Side-chain swaps in a minibinder against a Psychroserpens family 2 glycosyl transferase

The surface covered by the binder comprised an exposed strand, the helical face beside it and nearby loops, where basic side chains surround patches of nonpolar ones. The target was a family 2 glycosyl transferase from Psychroserpens, possibly a single domain of it, and the binder had 75 residues. All structures and changes in binding described here were computed, and none was measured.

Target sequence: MRIGIIIIFHNDEKKINTNSFIKYCNKTERIEFCLVNNHSKDDTYFVLKEIKAQCNNVSVVNIKKFKADNQAIKAGARYMFNHTNFNHIGYISMSILNKTNGVLMTLLETINKNQNAIATYNAMVLSSREVKQTMFQKLFSVIDHLTQLNLENQYIESRLSGKY

Starting binder sequence: MAKEIKYKLSEGLSEDDVDFDEIEVLEADGKVIYYFYFEEDGKYYYFSVTMDEEEADAEEAYEEYLEFRRRFLRR

A model of the two together, with the target as the first chain:
Amino acid sequence: MRIGIIIIFHNDEKKINTNSFIKYCNKTERIEFCLVNNHSKDDTYFVLKEIKAQCNNVSVVNIKKFKADNQAIKAGARYMFNHTNFNHIGYISMSILNKTNGVLMTLLETINKNQNAIATYNAMVLSSREVKQTMFQKLFSVIDHLTQLNLENQYIESRLSGKY
Amino acid sequence: MAKEIKYKLSEGLSEDDVDFDEIEVLEADGKVIYYFYFEEDGKYYYFSVTMDEEEADAEEAYEEYLEFRRRFLRR
């Protein structure tokens, strides 16, 4: 079973802990990351490339013209479909995560601990659909799935520890 | 310095997944990827050309696409 995770970044250099991300990626065997730089004006792209340089399961996609989130997600998905067949491809929008004061590294830890539950739930959601689905229509929102699994508090609670 | 040429049939694509007005250009892993979208007989496709970043050339990628499209056009 292989899980792809697309993460959309735009001006998020201060939300990325490079060393923690590298450590996380190197211990996750079944997850491949597609980090999408959506035309950032800060050092986001540089930080993503540093992570890629230290991780075998990370790809970085650079978008040269700013796109809406759904378009950036599709760009990442197109890139991922060129490389490997995935059983599940989910996406994370940093703009949405930031609005909820979620912490990226805590969210990623939650995903790692709950990979099987996320995959099982996504398989159930896909099998329940009555209409033919394109590869883009099969993508899922990681945050929405974690909400349905009642796991959202695991990454929100970390931001309430007195550290942000 | 090899070029990689791919296309994907409508399986997994819909009208909403294509942009007929724009060539999409992505940079990834030291490569530049040019995507060209087209519709044929109610099916949606993309054709892509991947080039090394230092040798990327949009006009060359477009010429590869045009040659590919001539194969799809019946004489």

In the starting model, the binder's second strand paired with the target's strand through backbone hydrogen bonding between binder Glu27 and target Asn62. Binder Leu26 and Ala28 lay against target Val61, while Ile33, Tyr35, Tyr37 and Tyr46 faced the target helix carrying Arg78, Tyr79 and Asn82. The binder loop containing Leu13 and Asp17 covered target Phe136. Each trial introduced swaps into the reference, meaning the best binder so far, and was judged against it.

Trial 1. A2S and F20L together were predicted to be beneficial. Both positions lay in binder loops, and neither made steady contact with the target before or after. Elsewhere, binder Tyr46 gained packing against target Phe136. An indirect adjustment of the binder may have been responsible, but neither swap could be credited individually. This variant became the reference.

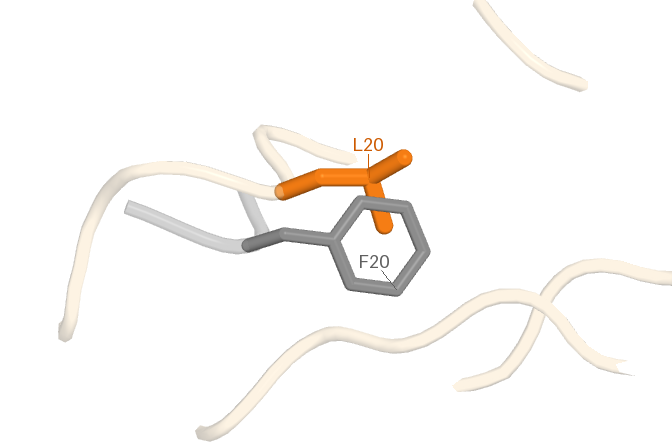
The F20L swap, with no target residue near enough to draw; in the close-ups, the old side chain is gray, the new one orange and target residues blue. The close-ups each come from a single predicted structure, whose polar contacts are dashed; some don't hold up in repeat predictions, and the text doesn't count them.

Trial 2. With L26V, predicted affinity fell. Leucine at this position on the second strand had reached target Val61, Ile63 and Ala75, whereas the shorter valine met only Val61. Binder Leu13 gained contact with target Met135, but Tyr46 left target Phe136. Reduced nonpolar packing was a plausible cause in this background, and the swap was not kept.

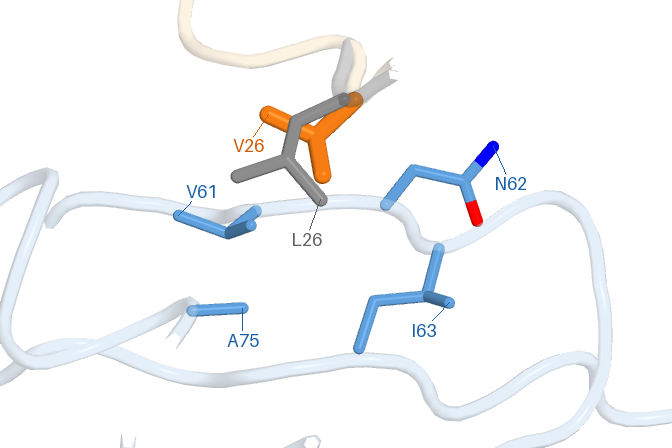
L26V beside target Val61, Asn62, Ile63 and Ala75.

Trial 3. E40D underperformed in silico and was discarded. Neither acid at this third-strand position had a steady partner on the target. Binder Tyr46 again lost its packing on target Phe136, but the contacts did not reveal how the swap might have caused this.

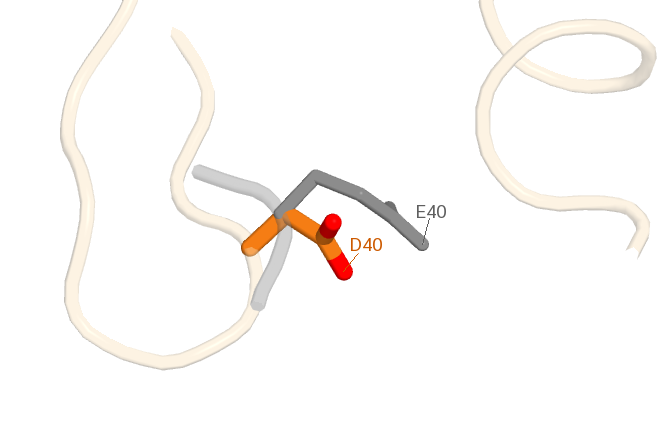
E40D, with no target residue close enough to be drawn.

Trial 4. The pair E24D and A28L, both on the second strand, was predicted to be strongly deleterious. Binder Glu24 had packed on target Lys67 and formed a salt bridge with Arg78; aspartate formed salt bridges with both. Leu28 touched target Val61 and Tyr79, as alanine had. However, binder Ile33 lost its packing on Tyr79, and Asp17 its salt bridge with target Lys74. This trial alone could not apportion the effect, and the reference stood.

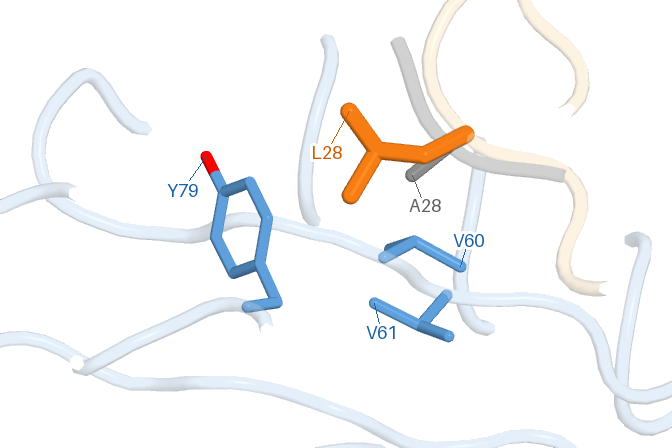
A28L with target Val60, Val61 and Tyr79.

Trial 5. K8I was predicted to bind worse. In the reference, this lysine on the binder's first strand was hydrogen-bonded to target Asn82. Isoleucine, which has no polar side-chain group, packed on target Phe81 instead. The new nonpolar contact apparently did not make up for losing the long, flexible lysine, which was retained.

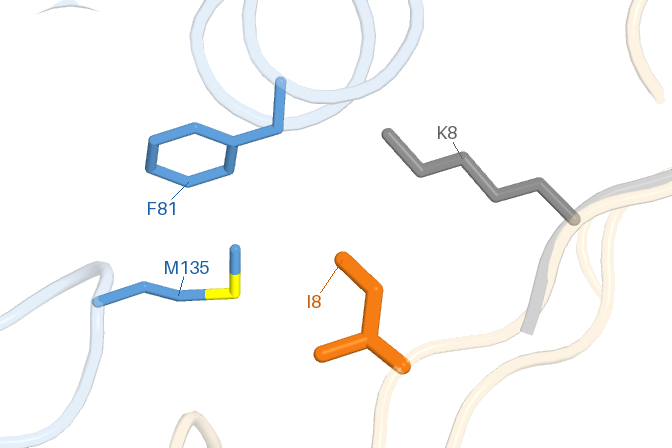
K8I near target Phe81 and Met135, with the old binder laid onto the new pose.

Trial 6. For D16N, the predicted effect was large and negative. The backbone hydrogen bond from this binder loop position to target Lys74 survived, while binder Tyr46 exchanged packing on target Phe136 for a hydrogen bond to Asn82. Asparagine resembles aspartate in shape but is uncharged, so weaker attraction to this basic surface may have contributed. Asp16 stayed.

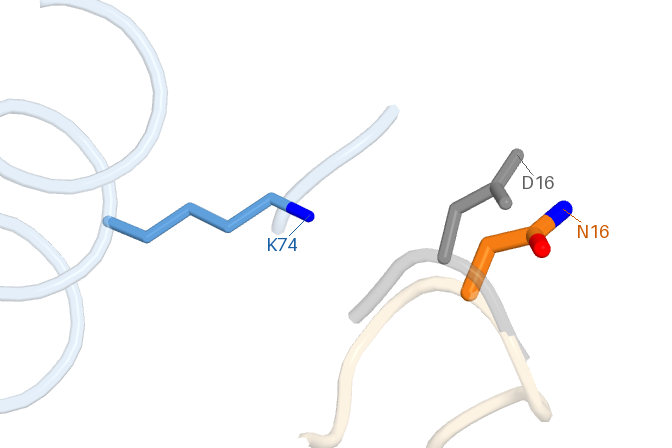
D16N next to target Lys74.

Trial 7. Combining K8Q with Y46E lowered predicted affinity sharply. Gln8 preserved the hydrogen bond to target Asn82. On the fourth strand, Glu46 formed a salt bridge with target Arg78 but gave up the tyrosine's packing on Arg78 and Phe136. Binder Asp17 also lost its salt bridge with target Lys74. An added charge pair may have been a poor substitute for the aromatic ring, although the swaps were not separated. Neither was kept.

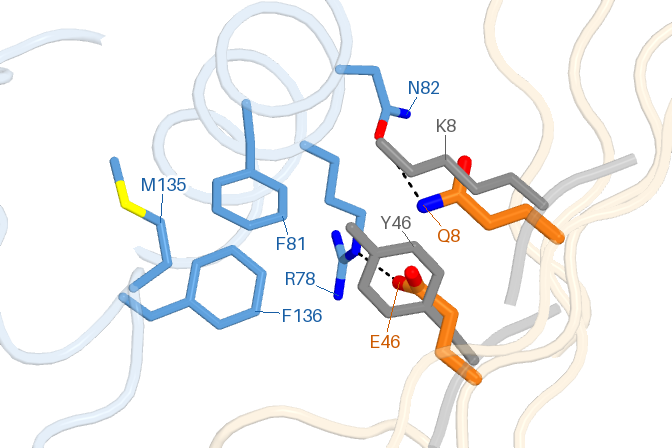
Y46E and K8Q among target Arg78, Phe81, Asn82, Met135 and Phe136.

Trial 8. D17A with E24I was predicted to bind far worse, and no reliable bound arrangement emerged. In the reference, binder Asp17 had formed a salt bridge with target Lys74, hydrogen-bonded to Thr134 and packed on Phe136, while binder Glu24 had engaged target Lys67 and Arg78. Replacing both acids with nonpolar residues probably weakened the match to the basic surface, but the new contacts could not be assessed. The pair was dropped.

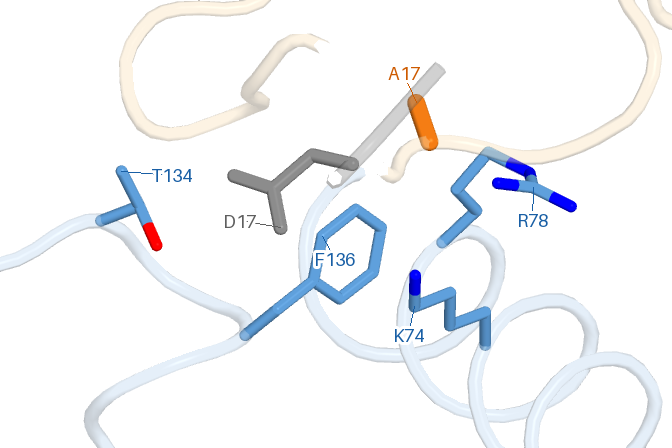
D17A with target Lys74, Arg78, Thr134 and Phe136.

Trial 9. L26F was predicted to be highly deleterious, and the model could not place this binder with confidence. Leucine had fitted against target Val61, Ile63 and Ala75. A rigid aromatic ring may have been too bulky for that space beside the paired strands, though no dependable structure was available to confirm this. The reference was unchanged.

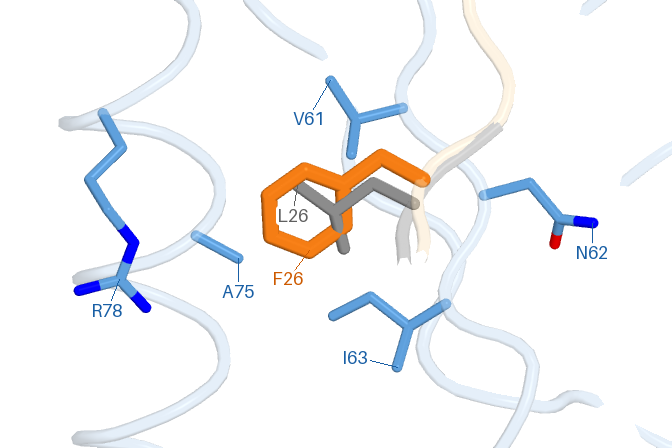
L26F with target Val61, Asn62, Ile63, Ala75 and Arg78.

Trial 10. Predicted affinity fell with E24M. Methionine kept the packing on target Lys67 and added Ala75, and binder Val25 gained contact with target Lys64, but the salt bridge to Arg78 disappeared. Charge therefore seemed more useful than extra nonpolar contact at this position, and methionine was not adopted.

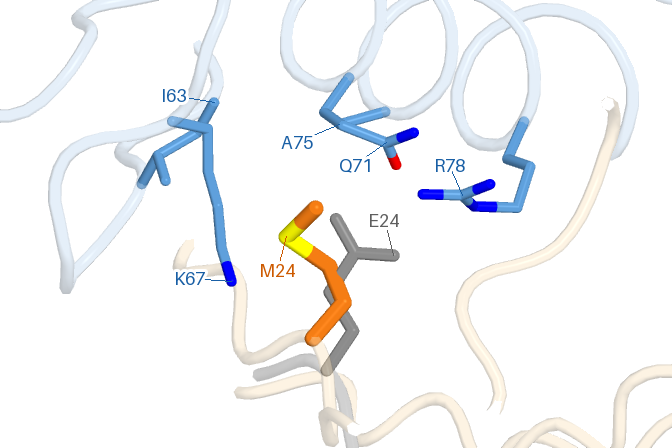
E24M with target Ile63, Lys67, Gln71, Ala75 and Arg78.

Trial 11. E24D on its own was predicted to be strongly beneficial. Where glutamate had paired with target Arg78 and only packed on Lys67, aspartate formed salt bridges with both. The shorter side chain probably placed its charge better between them, outweighing the loss of the salt bridge from binder Asp17 to target Lys74. The result also implicated A28L in the outcome of trial 4, perhaps because leucine crowded Ile33 away from target Tyr79. The E24D variant became the reference.

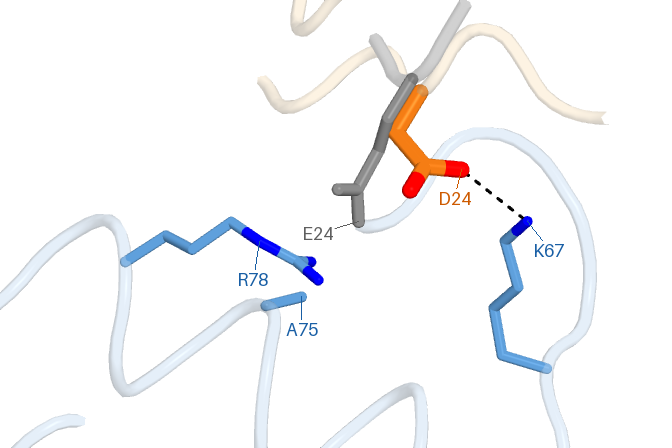
E24D with target Lys67, Ala75 and Arg78.

Trial 12. S10G plus Y37F underperformed by a wide margin in silico. Binder Ser10, on the first strand, had only grazed target Met135, and glycine made no steady contact. On the third strand, Phe37 still packed on target Arg78 but lacked the hydroxyl that had hydrogen-bonded to it. Binder Asp17 lost a backbone hydrogen bond to Arg78, and Tyr46 left target Phe136, although Tyr46 and Lys8 gained contact with target Asn82. Either the missing hydroxyl or a strand loosened by glycine could have been responsible. Both swaps were discarded.

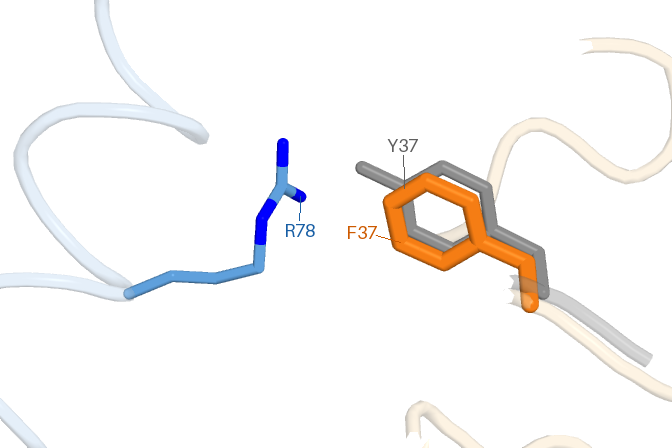
Y37F against target Arg78.

Trial 13. The predicted effect of L13I was strongly negative. This binder loop leucine had packed on target Met135 and Phe136, whereas isoleucine merely brushed Thr134 and Phe136. Binder Tyr46 also lost contact with Met135 and Phe136, a change apparently not offset by a new hydrogen bond from binder Asp29 to target Tyr79. Branching nearer the backbone seemed to disrupt the whole nonpolar cluster, and leucine was retained.

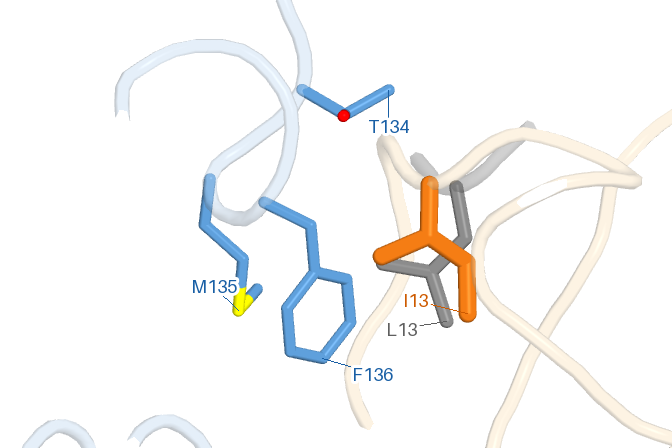
L13I with target Thr134, Met135 and Phe136.

Trial 14. S14L and D29W together were predicted to bind much worse, with no trustworthy model of the complex. Both loop residues had made only marginal contact in the reference: binder Ser14 with target Thr134 and Gln137, and binder Asp29 with target Lys52, Val60 and Tyr79. Added bulk or the loss of an acid near Lys52 may have mattered, but the cause remained unresolved. Neither swap was carried forward.

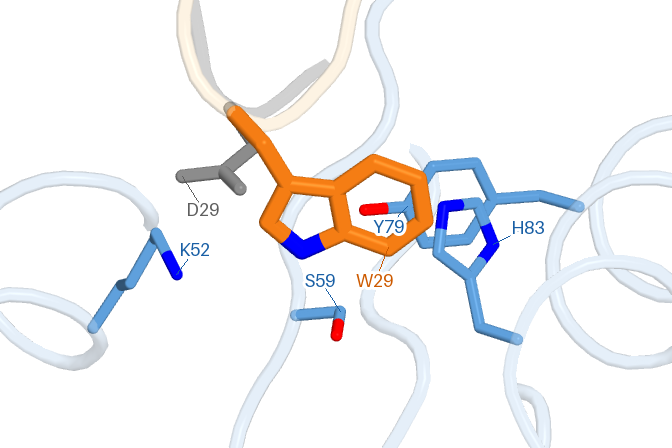
D29W near target Lys52, Ser59, Tyr79 and His83, with the variant laid onto the earlier design's pose.

Trial 15. With L26V and T50E, predicted affinity rose. Val26 again kept target Val61 and gave up Ile63 and Ala75. On the fourth strand, where threonine had had no steady partner, Glu50 hydrogen-bonded to target His83. Binder Lys8 and Tyr46 gained contact with target Asn82, and Asp17 gained packing on Thr134, while target Arg78 lost its packing with binder Tyr37 and its bond to the Asp17 backbone. Given trial 2, the longer, acidic Glu50 was a plausible source of the gain. However, T50E was never tested alone, and valine might have behaved differently beside Asp24. Both swaps entered the reference.

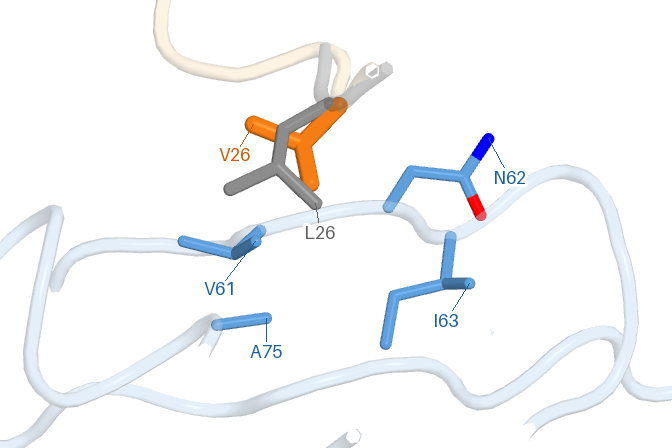
L26V with target Val61, Asn62, Ile63 and Ala75.

Trial 16. D17V with V26M was predicted to be markedly deleterious. Val17 lost the aspartate's hold on target Thr134 and Phe136, while Met26 kept Val61 and reached Tyr79. Binder Lys6 replaced Lys8 at target Asn82, and Asp29 hydrogen-bonded to target Ser59. The links from binder Asp16 to target Lys74 and from Asp24 to Arg78 were lost. These scattered changes suggested a shift of the binder that could not be assigned to either swap, and the reference stood.

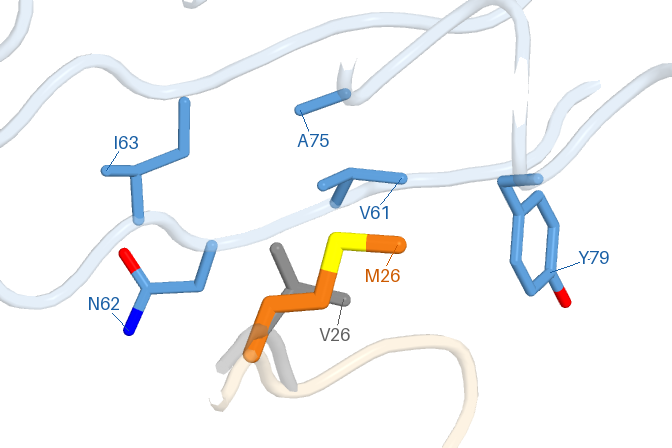
V26M with target Val61, Asn62, Ile63, Ala75 and Tyr79.

Trial 17. Predicted affinity dropped steeply with K8R and S14Y. Arg8 did not reproduce the lysine's packing on target Asn82, and Tyr14 lost even the serine's light contact with target Thr134 and Gln137. Nearby, binder Asp16 let go of target Lys74, and Asp17 of Thr134. The bulky tyrosine may have displaced this loop, though arginine could also have contributed. The pair was not kept.

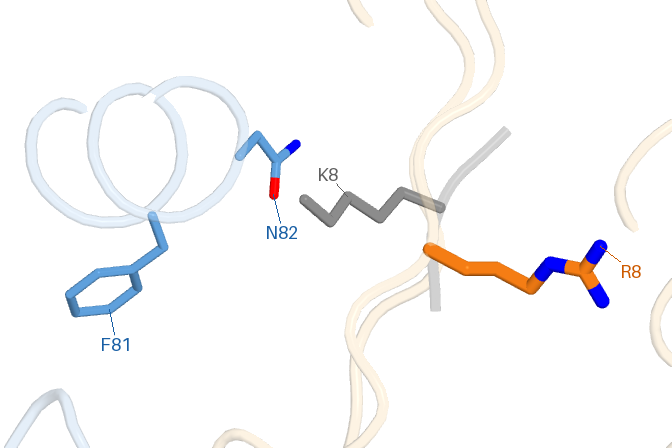
K8R near target Phe81 and Asn82.

Trial 18. S14M combined with I33R was predicted to bind far worse. Met14 gained packing on target Thr134. On the third strand, however, Arg33 abandoned the isoleucine's contact with target Tyr79 and only skimmed Asn82, which lost its hydrogen bonds with binder Tyr46 and Ser48. Binder Asp29 moved onto Tyr79, and Val25 gained backbone pairing with target Lys64. A positive charge probably suited this nonpolar spot on a basic surface poorly, but its effect was not isolated. Both swaps were dropped.

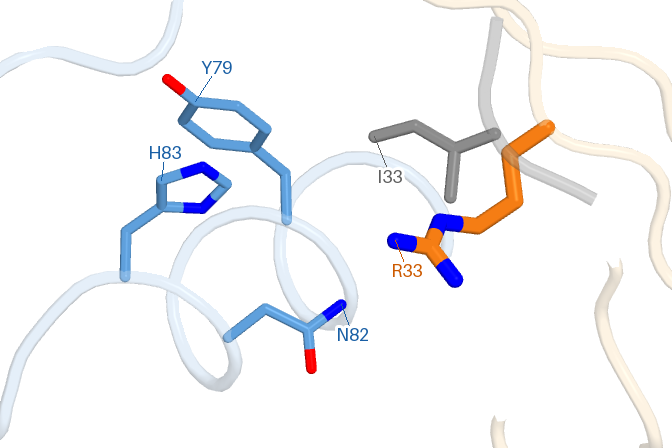
I33R with target Tyr79, Asn82 and His83.

The best design overall was that of trial 15, carrying A2S, F20L, E24D, L26V and T50E. It was predicted to bind far better than the starting binder, and its interface was modelled with confidence.

Final binder sequence: MSKEIKYKLSEGLSEDDVDLDEIDVVEADGKVIYYFYFEEDGKYYYFSVEMDEEEADAEEAYEEYLEFRRRFLRR

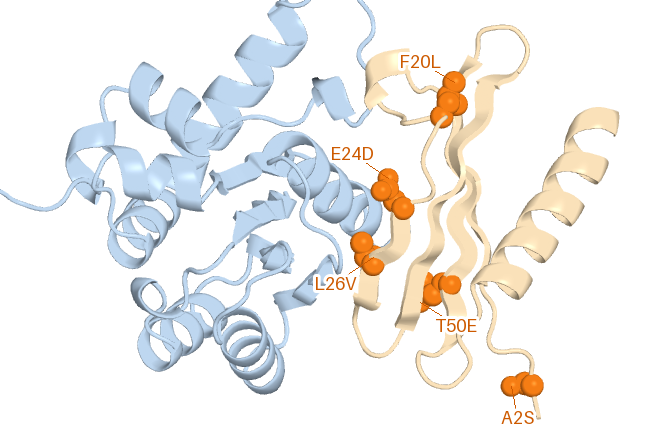
The whole final complex, with the target in pale blue, the binder in pale orange and side chains that differ from the start as orange spheres.

The predictions favored a binder that met this target's basic residues with well-placed acids. The clearest case was a short acid at binder position 24, between target Lys67 and Arg78. Aspartate was also preferred to asparagine at position 16, near target Lys74. In the final model, binder Glu27 held the strand pairing at target Asn62 and a salt bridge to Lys64, Asp29 paired with Lys52, Asp17 bonded to Thr134, and Glu50 reached His83, although their individual contributions were not established.

At the nonpolar patches, the predictions favored exact fit over size: alanine at binder position 28, leucine at 13 against target Phe136, and a modest aliphatic residue at 26 against Val61, with valine supported only alongside Asp24 and Glu50. Along the target helix, the favored design kept binder Ile33 on Tyr79, Tyr35 and Tyr37 on Arg78, and Lys8 and Ser48 at Asn82, with Tyr46 spanning Arg78, Asn82, Met135 and Phe136. The predictions argued against removing the charge at binder positions 16 or 24, and against phenylalanine at 26, leucine at 28 and isoleucine at 8 or 13. Nonpolar residues at 17 and large ones at 14 also appeared unfavorable, but were tested only with other swaps.